# Mutating a minibinder against a Hymenobacter nuclear transport factor 2 family protein

The target was a nuclear transport factor 2 family protein from Hymenobacter.

Target sequence: MKRTLCLLFFALSCTLAVGQQKAAAKAADSEKTKAALIQLDQDWGAATVRNDLAFVQKLVADDCLFTEADGTVGTKAEMMADMQSGKSKTISNQPTEYNVRLFGPDMAVIRHNITTTGTENGKDASGEFRRMHVLVRRDGRWQVIDSQSVRVGPVSMASKP

Starting binder: MSKKQKEFKEDLKISLKEAKKQGNKKAIKYVKEAQKEFKKAGNKFTSEERTEVMNKIFSILMP

Here is the predicted structure of the unmutated complex.
Amino acid sequence: MKRTLCLLFFALSCTLAVGQQKAAAKAADSEKTKAALIQLDQDWGAATVRNDLAFVQKLVADDCLFTEADGTVGTKAEMMADMQSGKSKTISNQPTEYNVRLFGPDMAVIRHNITTTGTENGKDASGEFRRMHVLVRRDGRWQVIDSQSVRVGPVSMASKP
Amino acid sequence: MSKKQKEFKEDLKISLKEAKKQGNKKAIKYVKEAQKEFKKAGNKFTSEERTEVMNKIFSILMP
């Protein structure tokens, strides 16, 4: 009886230790995934500055929608066509203040600030923005399925004399 | 022609130029066929069809 109780107590203690090791491994995997997604977004910003359409073609899902800071909604096809023609040009990107939320192994939301210089239809589109991207893992890779930008800081009405 | 249709016509021209620069025979053929179909259909060429064509073009130019 006492040896059986000692074995049961030992087995319970081992079960708790294994559970703690699994939780620590899951937390470490989540932090690796978040770091990889932050790097992916930084690579996307750099690719945009280089006008690297091949990178964008691979990252952005064919069904992705973009909500621009002026409230217009565009498709992947329109965004890539604007890059190809030069109607959309990004000169510099400086992303900061990353927050990544994971929703299981195959969905994430990235939020960040960004300071951008560039043009849209020949007009200055430089500014500071808060961006949000929804990503899903499809076909073994992360793809952007939705993206939204909000301009932060001075708006044109607030800055005009 | 609508602003979106004018932009699509120009986008096809730019894509054809890029396809020729690459020597990409598959892309050249596809873009020329798209230009023909757009000319034939005019305003009956829907926004969904324009999106589908451009997505396909980019998949051929950047496989």

All structures and outcomes here were computed, so they reflect predictions and not binding measurements.

## 1. T51K and N55D

Together, T51K and N55D were expected to hurt badly. Both sit in the binder's third helix. T51 had grazed the target's T75 and A77, and the lysine rested on T75 alone. N55 had brushed the target's D62, K76 and A77, while the aspartate lost touch with K76. The binder's M62 also came off the target's M80. An acid beside D62 may have been unwelcome, but the two mutations could not be judged separately.

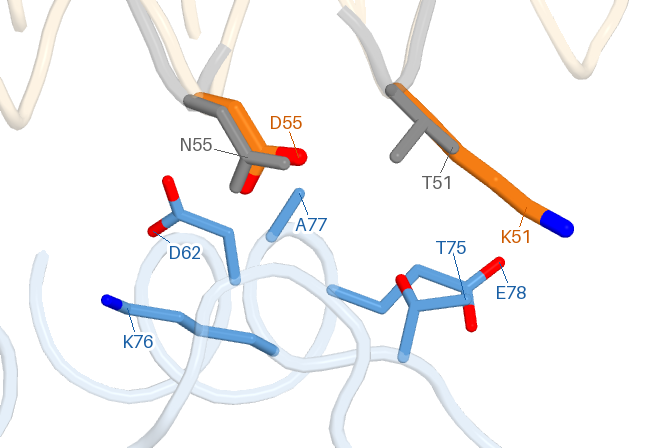
T51K and N55D near target D62, T75, K76, A77 and E78, with old side chains gray, new ones orange and target residues blue. These views use one predicted model apiece and draw its polar contacts as dashes; some don't hold up in repeat predictions, and the text doesn't count them.

## 2. T51D

T51D alone was expected to help, and this mutant became the incumbent. Where threonine had made only glancing contact, aspartate hydrogen-bonded to the target's T75 and packed against T75 and A77. A carboxylate is a good partner for a hydroxyl, and the bond apparently outweighed the like charge of the target's nearby E78.

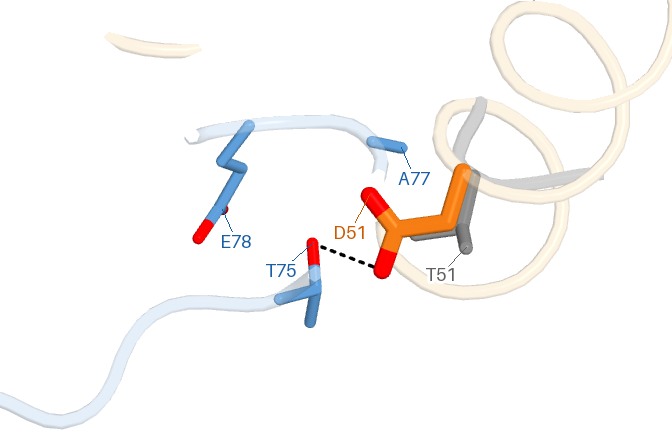
T51D with target T75, A77 and E78.

## 3. D11F and N55L

Pairing D11F with N55L made no appreciable predicted difference, so neither was kept. In the first helix, phenylalanine extended position 11's packing from the target's A81 to Q84 as well. Leucine turned N55's light contacts into packing on the target's D62, K76 and A77, and the binder's M54 settled against A77. Either the added contacts were worth little or the mutations offset each other.

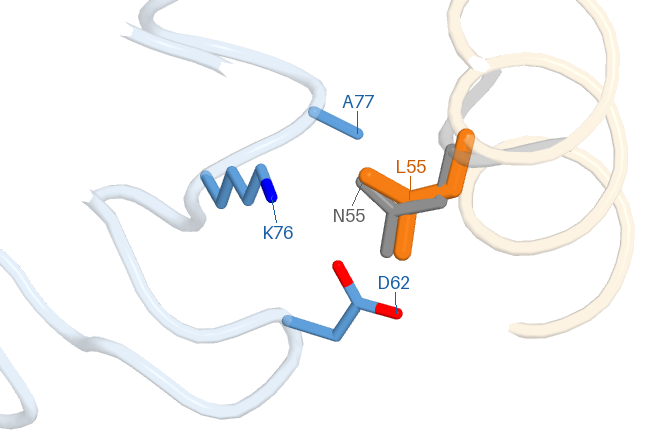
N55L with target D62, K76 and A77.

## 4. N55G and S59H

The double mutant N55G, S59H was expected to hurt severely. N55 and S59 had only skimmed the target, both near its Q57, yet the mutant could not be placed reliably at all. Glycine can destabilize a helix, and histidine needs more room than serine, but without a trustworthy pose both explanations remained guesses.

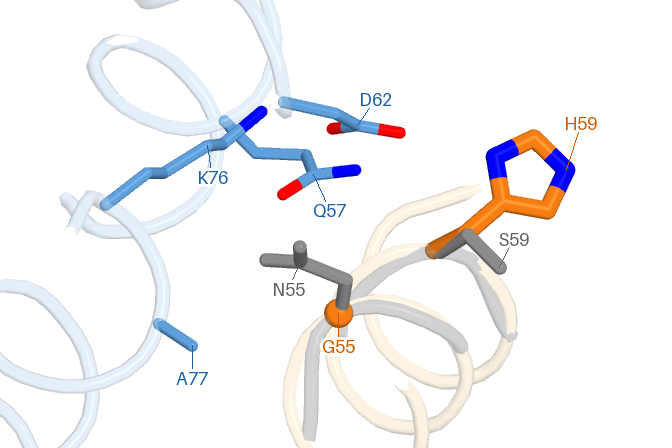
N55G and S59H laid onto the earlier design's pose, with target Q57, D62, K76 and A77.

## 5. M62I

With M62I the prediction hardly moved, and the incumbent stayed. This residue lies in the loop at the binder's C-terminus, where methionine and isoleucine both packed on the target's L53, A54 and Q57. That largely nonpolar patch seemed to accept either hydrophobic shape.

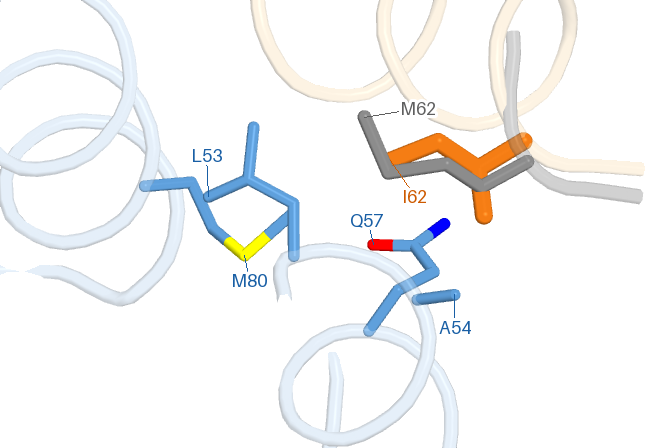
M62I with target L53, A54, Q57 and M80.

## 6. S15N

S15N, in the first helix, was expected to hurt. Asparagine preserved the serine's hydrogen bond to the target's Q84, but the binder's F58 lost its packing on the target's A81. Accommodating the larger side chain may have shifted the binder slightly, at a cost to packing elsewhere.

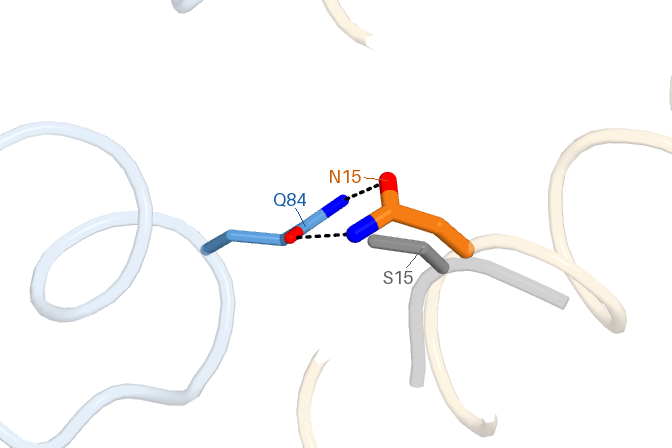
S15N with target Q84.

## 7. F58M

Replacing the third-helix phenylalanine, F58M, was also expected to hurt. The ring had covered the target's M80, A81 and Q84. Methionine held on to M80 and Q84 but gave up A81, and new packing between the binder's M54 and the target's A77 did not compensate. A broad, rigid ring probably fitted this helical surface better than a flexible chain.

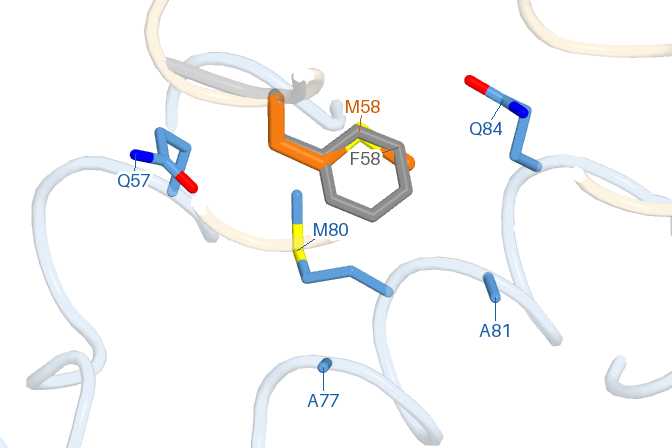
F58M with target Q57, A77, M80, A81 and Q84.

## 8. I14N

I14N left the predicted outcome essentially unchanged and was not adopted. Isoleucine, in the first helix, had packed against the target's Q84 and S85, whereas asparagine only brushed them. Nonpolar packing against these polar residues apparently contributed little.

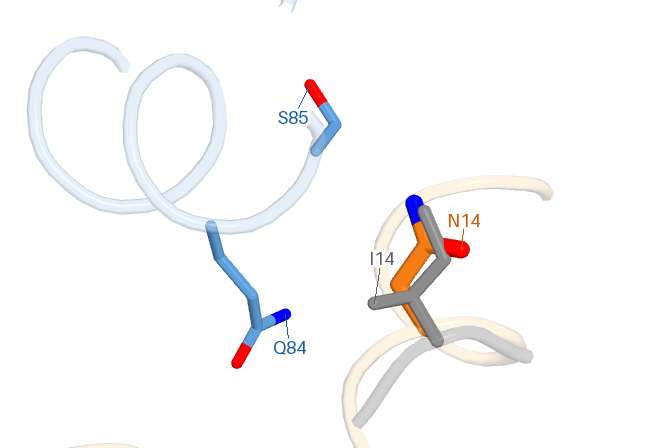
I14N with target Q84 and S85.

## 9. N55L

On its own, N55L was expected to help, and it joined T51D in the incumbent. Leucine replaced the asparagine's loose contacts with packing on the target's K76 and A77, although the salt bridge from the binder's K4 to the target's E78 disappeared. Leucine favors helices and plausibly suited the alanine methyl and the lysine's aliphatic stem. In hindsight, D11F had probably cancelled this benefit in mutant 3.

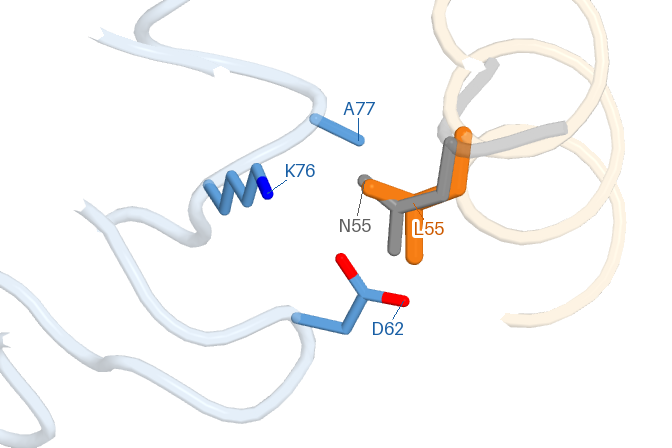
N55L with target D62, K76 and A77.

## 10. I14F

The prediction for I14F was that it would hurt. The ring packed on the target's S85 but lost the isoleucine's contact with Q84. The binder's K4 regained its salt bridge to E78, while its D11 packed on the target's A81 and came close to the like-charged D82. Since asparagine had been tolerated at 14, awkward bulk seemed a likelier cause than lost packing.

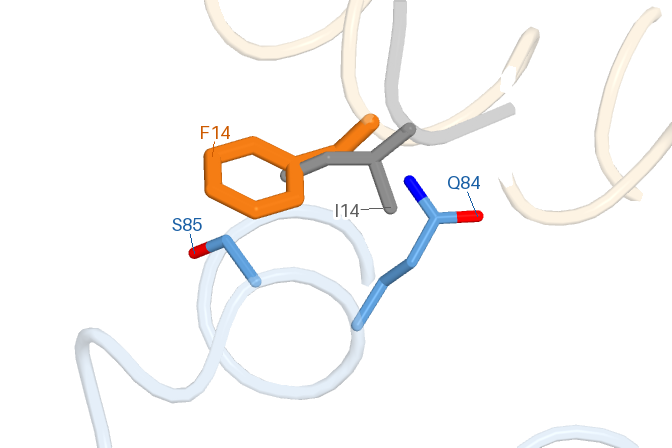
I14F with target Q84 and S85.

## 11. L55M

L55M was expected to hurt as well. Methionine retained the leucine's packing on the target's K76 and A77 and also reached D62. The contacts did not explain the setback.

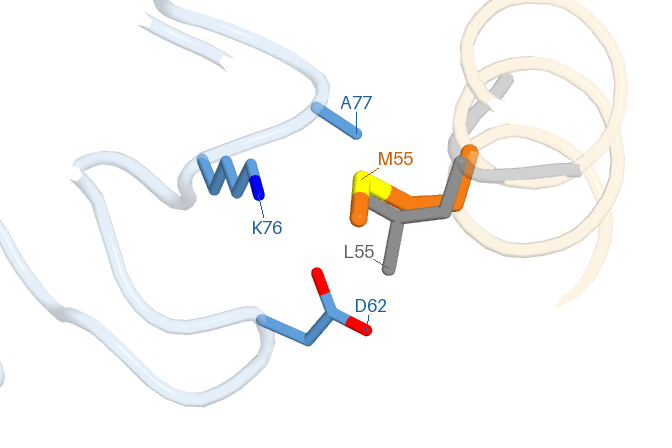
L55M with target D62, K76 and A77.

## 12. S59N

S59N, late in the third helix, was expected to hurt. Serine had scarcely reached the target's Q57, whereas asparagine hydrogen-bonded to it, and the binder's K4 again paired with the target's E78. These gains offered no explanation for the result, though an exposed hydrogen bond often earns little because it replaces bonds to water.

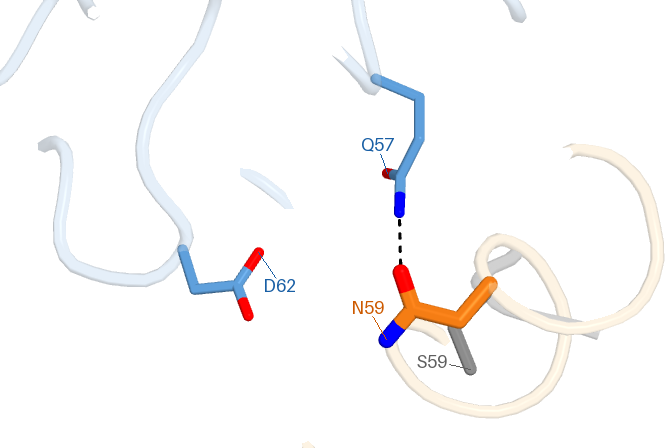
S59N with target Q57 and D62.

## 13. S47R and M62Y

Combining S47R with M62Y was expected to help, and both entered the incumbent. S47, in the third helix, had made no consistent contact. The much longer arginine hydrogen-bonded to the backbone of the target's V73 and formed a salt bridge with E78, perhaps easing that residue's repulsion of the binder's D51.

Tyrosine packed on the target's L53, A54 and Q57, where methionine in the preceding incumbent had engaged only L53 and A54. The binder's D11 also gained a backbone hydrogen bond with the target's Q84. Neither mutation was tested alone, so the credit belonged to the pair.

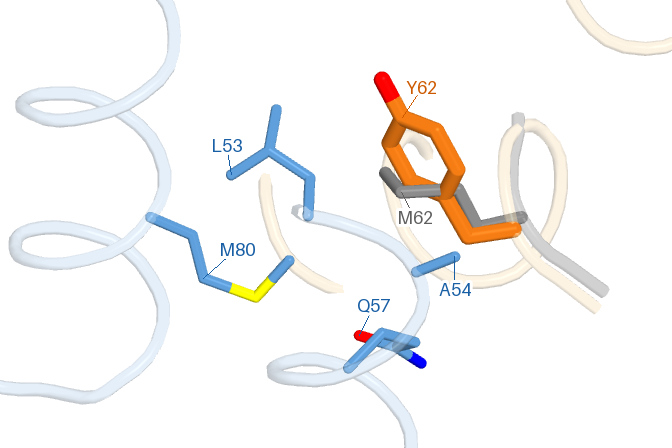
M62Y with target L53, A54, Q57 and M80.

## 14. L55Q

L55Q was expected neither to help nor to hurt, and leucine stayed. Leucine was by now packing on the target's D62, K76 and A77, of which glutamine kept only D62. The target's A77 lost its contact with the binder's D51 but gained one with F58, which may have compensated. With glutamine tolerated here and methionine unfavorable earlier, hydrophobicity alone could not account for this position.

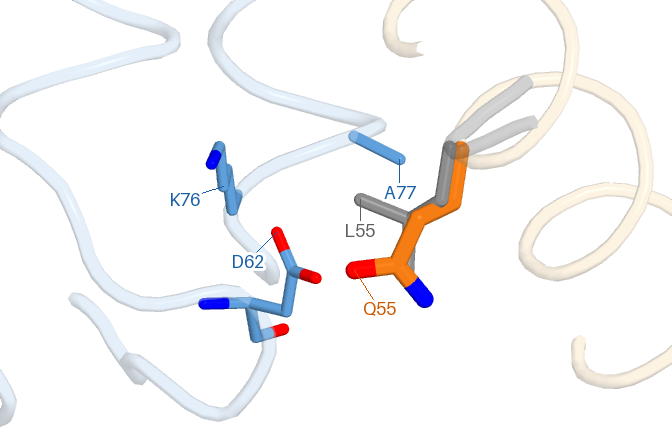
L55Q with target D62, K76 and A77.

## 15. I14Y and Y62R

I14Y with Y62R was expected to hurt a great deal. Tyrosine at 14 kept the packing on the target's Q84 and S85 and hydrogen-bonded to the Q84 backbone. The binder's D11 traded its own bond with Q84 for packing on A81. Arginine at 62 made no lasting contact, giving up the target's L53, A54 and Q57, although the binder's P63 settled on A54. Vacating that patch was a plausible cause, but a ring at 14 had been unfavorable before and could have contributed.

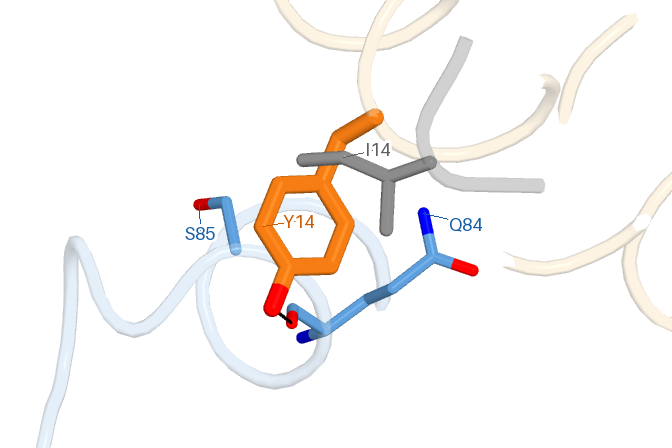
I14Y with target Q84 and S85.

## 16. F58Y

F58Y came out about level in the prediction and was not kept. Tyrosine still packed on the target's M80 and Q84, and it replaced the packing on A81 with hydrogen bonds to the A81 backbone and to Q84. Those bonds may merely have repaid the cost of stripping water from the hydroxyl.

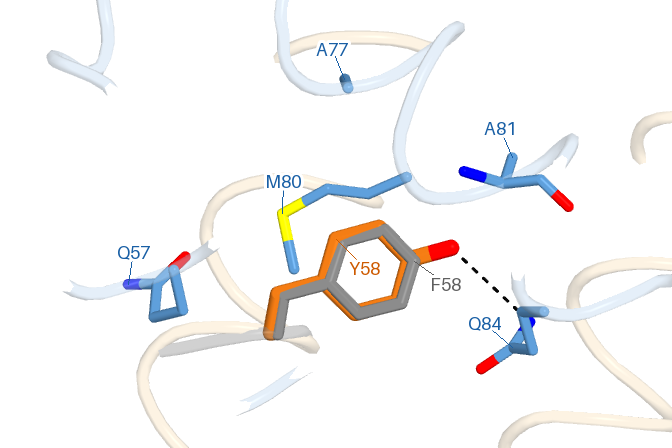
F58Y with target Q57, A77, M80, A81 and Q84.

## The final design

The best design was mutant 13, carrying S47R, T51D, N55L and M62Y. It was predicted to be far better than the start, with a confidently modelled interface.

Final binder: MSKKQKEFKEDLKISLKEAKKQGNKKAIKYVKEAQKEFKKAGNKFTREERDEVMLKIFSILYP

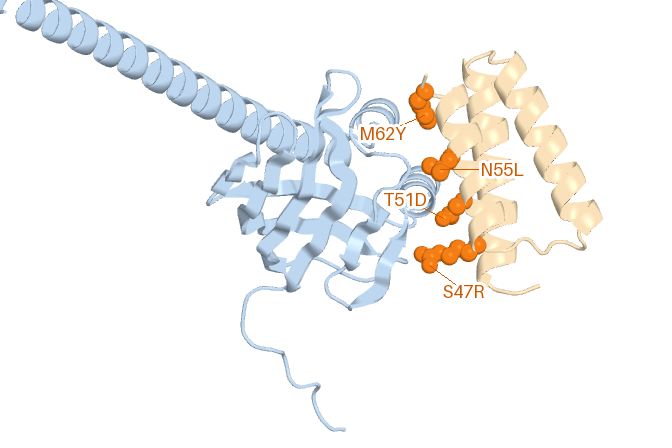
The final complex, with the target pale blue, the binder pale orange and side chains that differ from the start as orange spheres.

## What the target wants

The predictions favored an interface carried mainly by the binder's third helix and tail. Position 51 did best with aspartate bonding to the target's T75, and 55 with leucine against K76 and A77, though glutamine was later tolerated. Position 58 wanted an aromatic ring over the target's M80, A81 and Q84. Arginine at 47, reaching the target's V73 and E78, was favored jointly with tyrosine at 62, where a sizeable hydrophobic or aromatic side chain suited the target's L53 and A54.

In the first helix, serine at 15 was preferred for bonding to the target's Q84, and 14 accepted isoleucine or asparagine. The binder's E7 also formed a salt bridge with the target's K87, though its value went untested.

The predictions argued against phenylalanine at 14, methionine at 55 or 58, and asparagine in place of either serine at 15 or 59. The largest predicted losses came from T51K with N55D, N55G with S59H, and I14Y with Y62R, so these were combinations to avoid, with no single mutation shown to be responsible.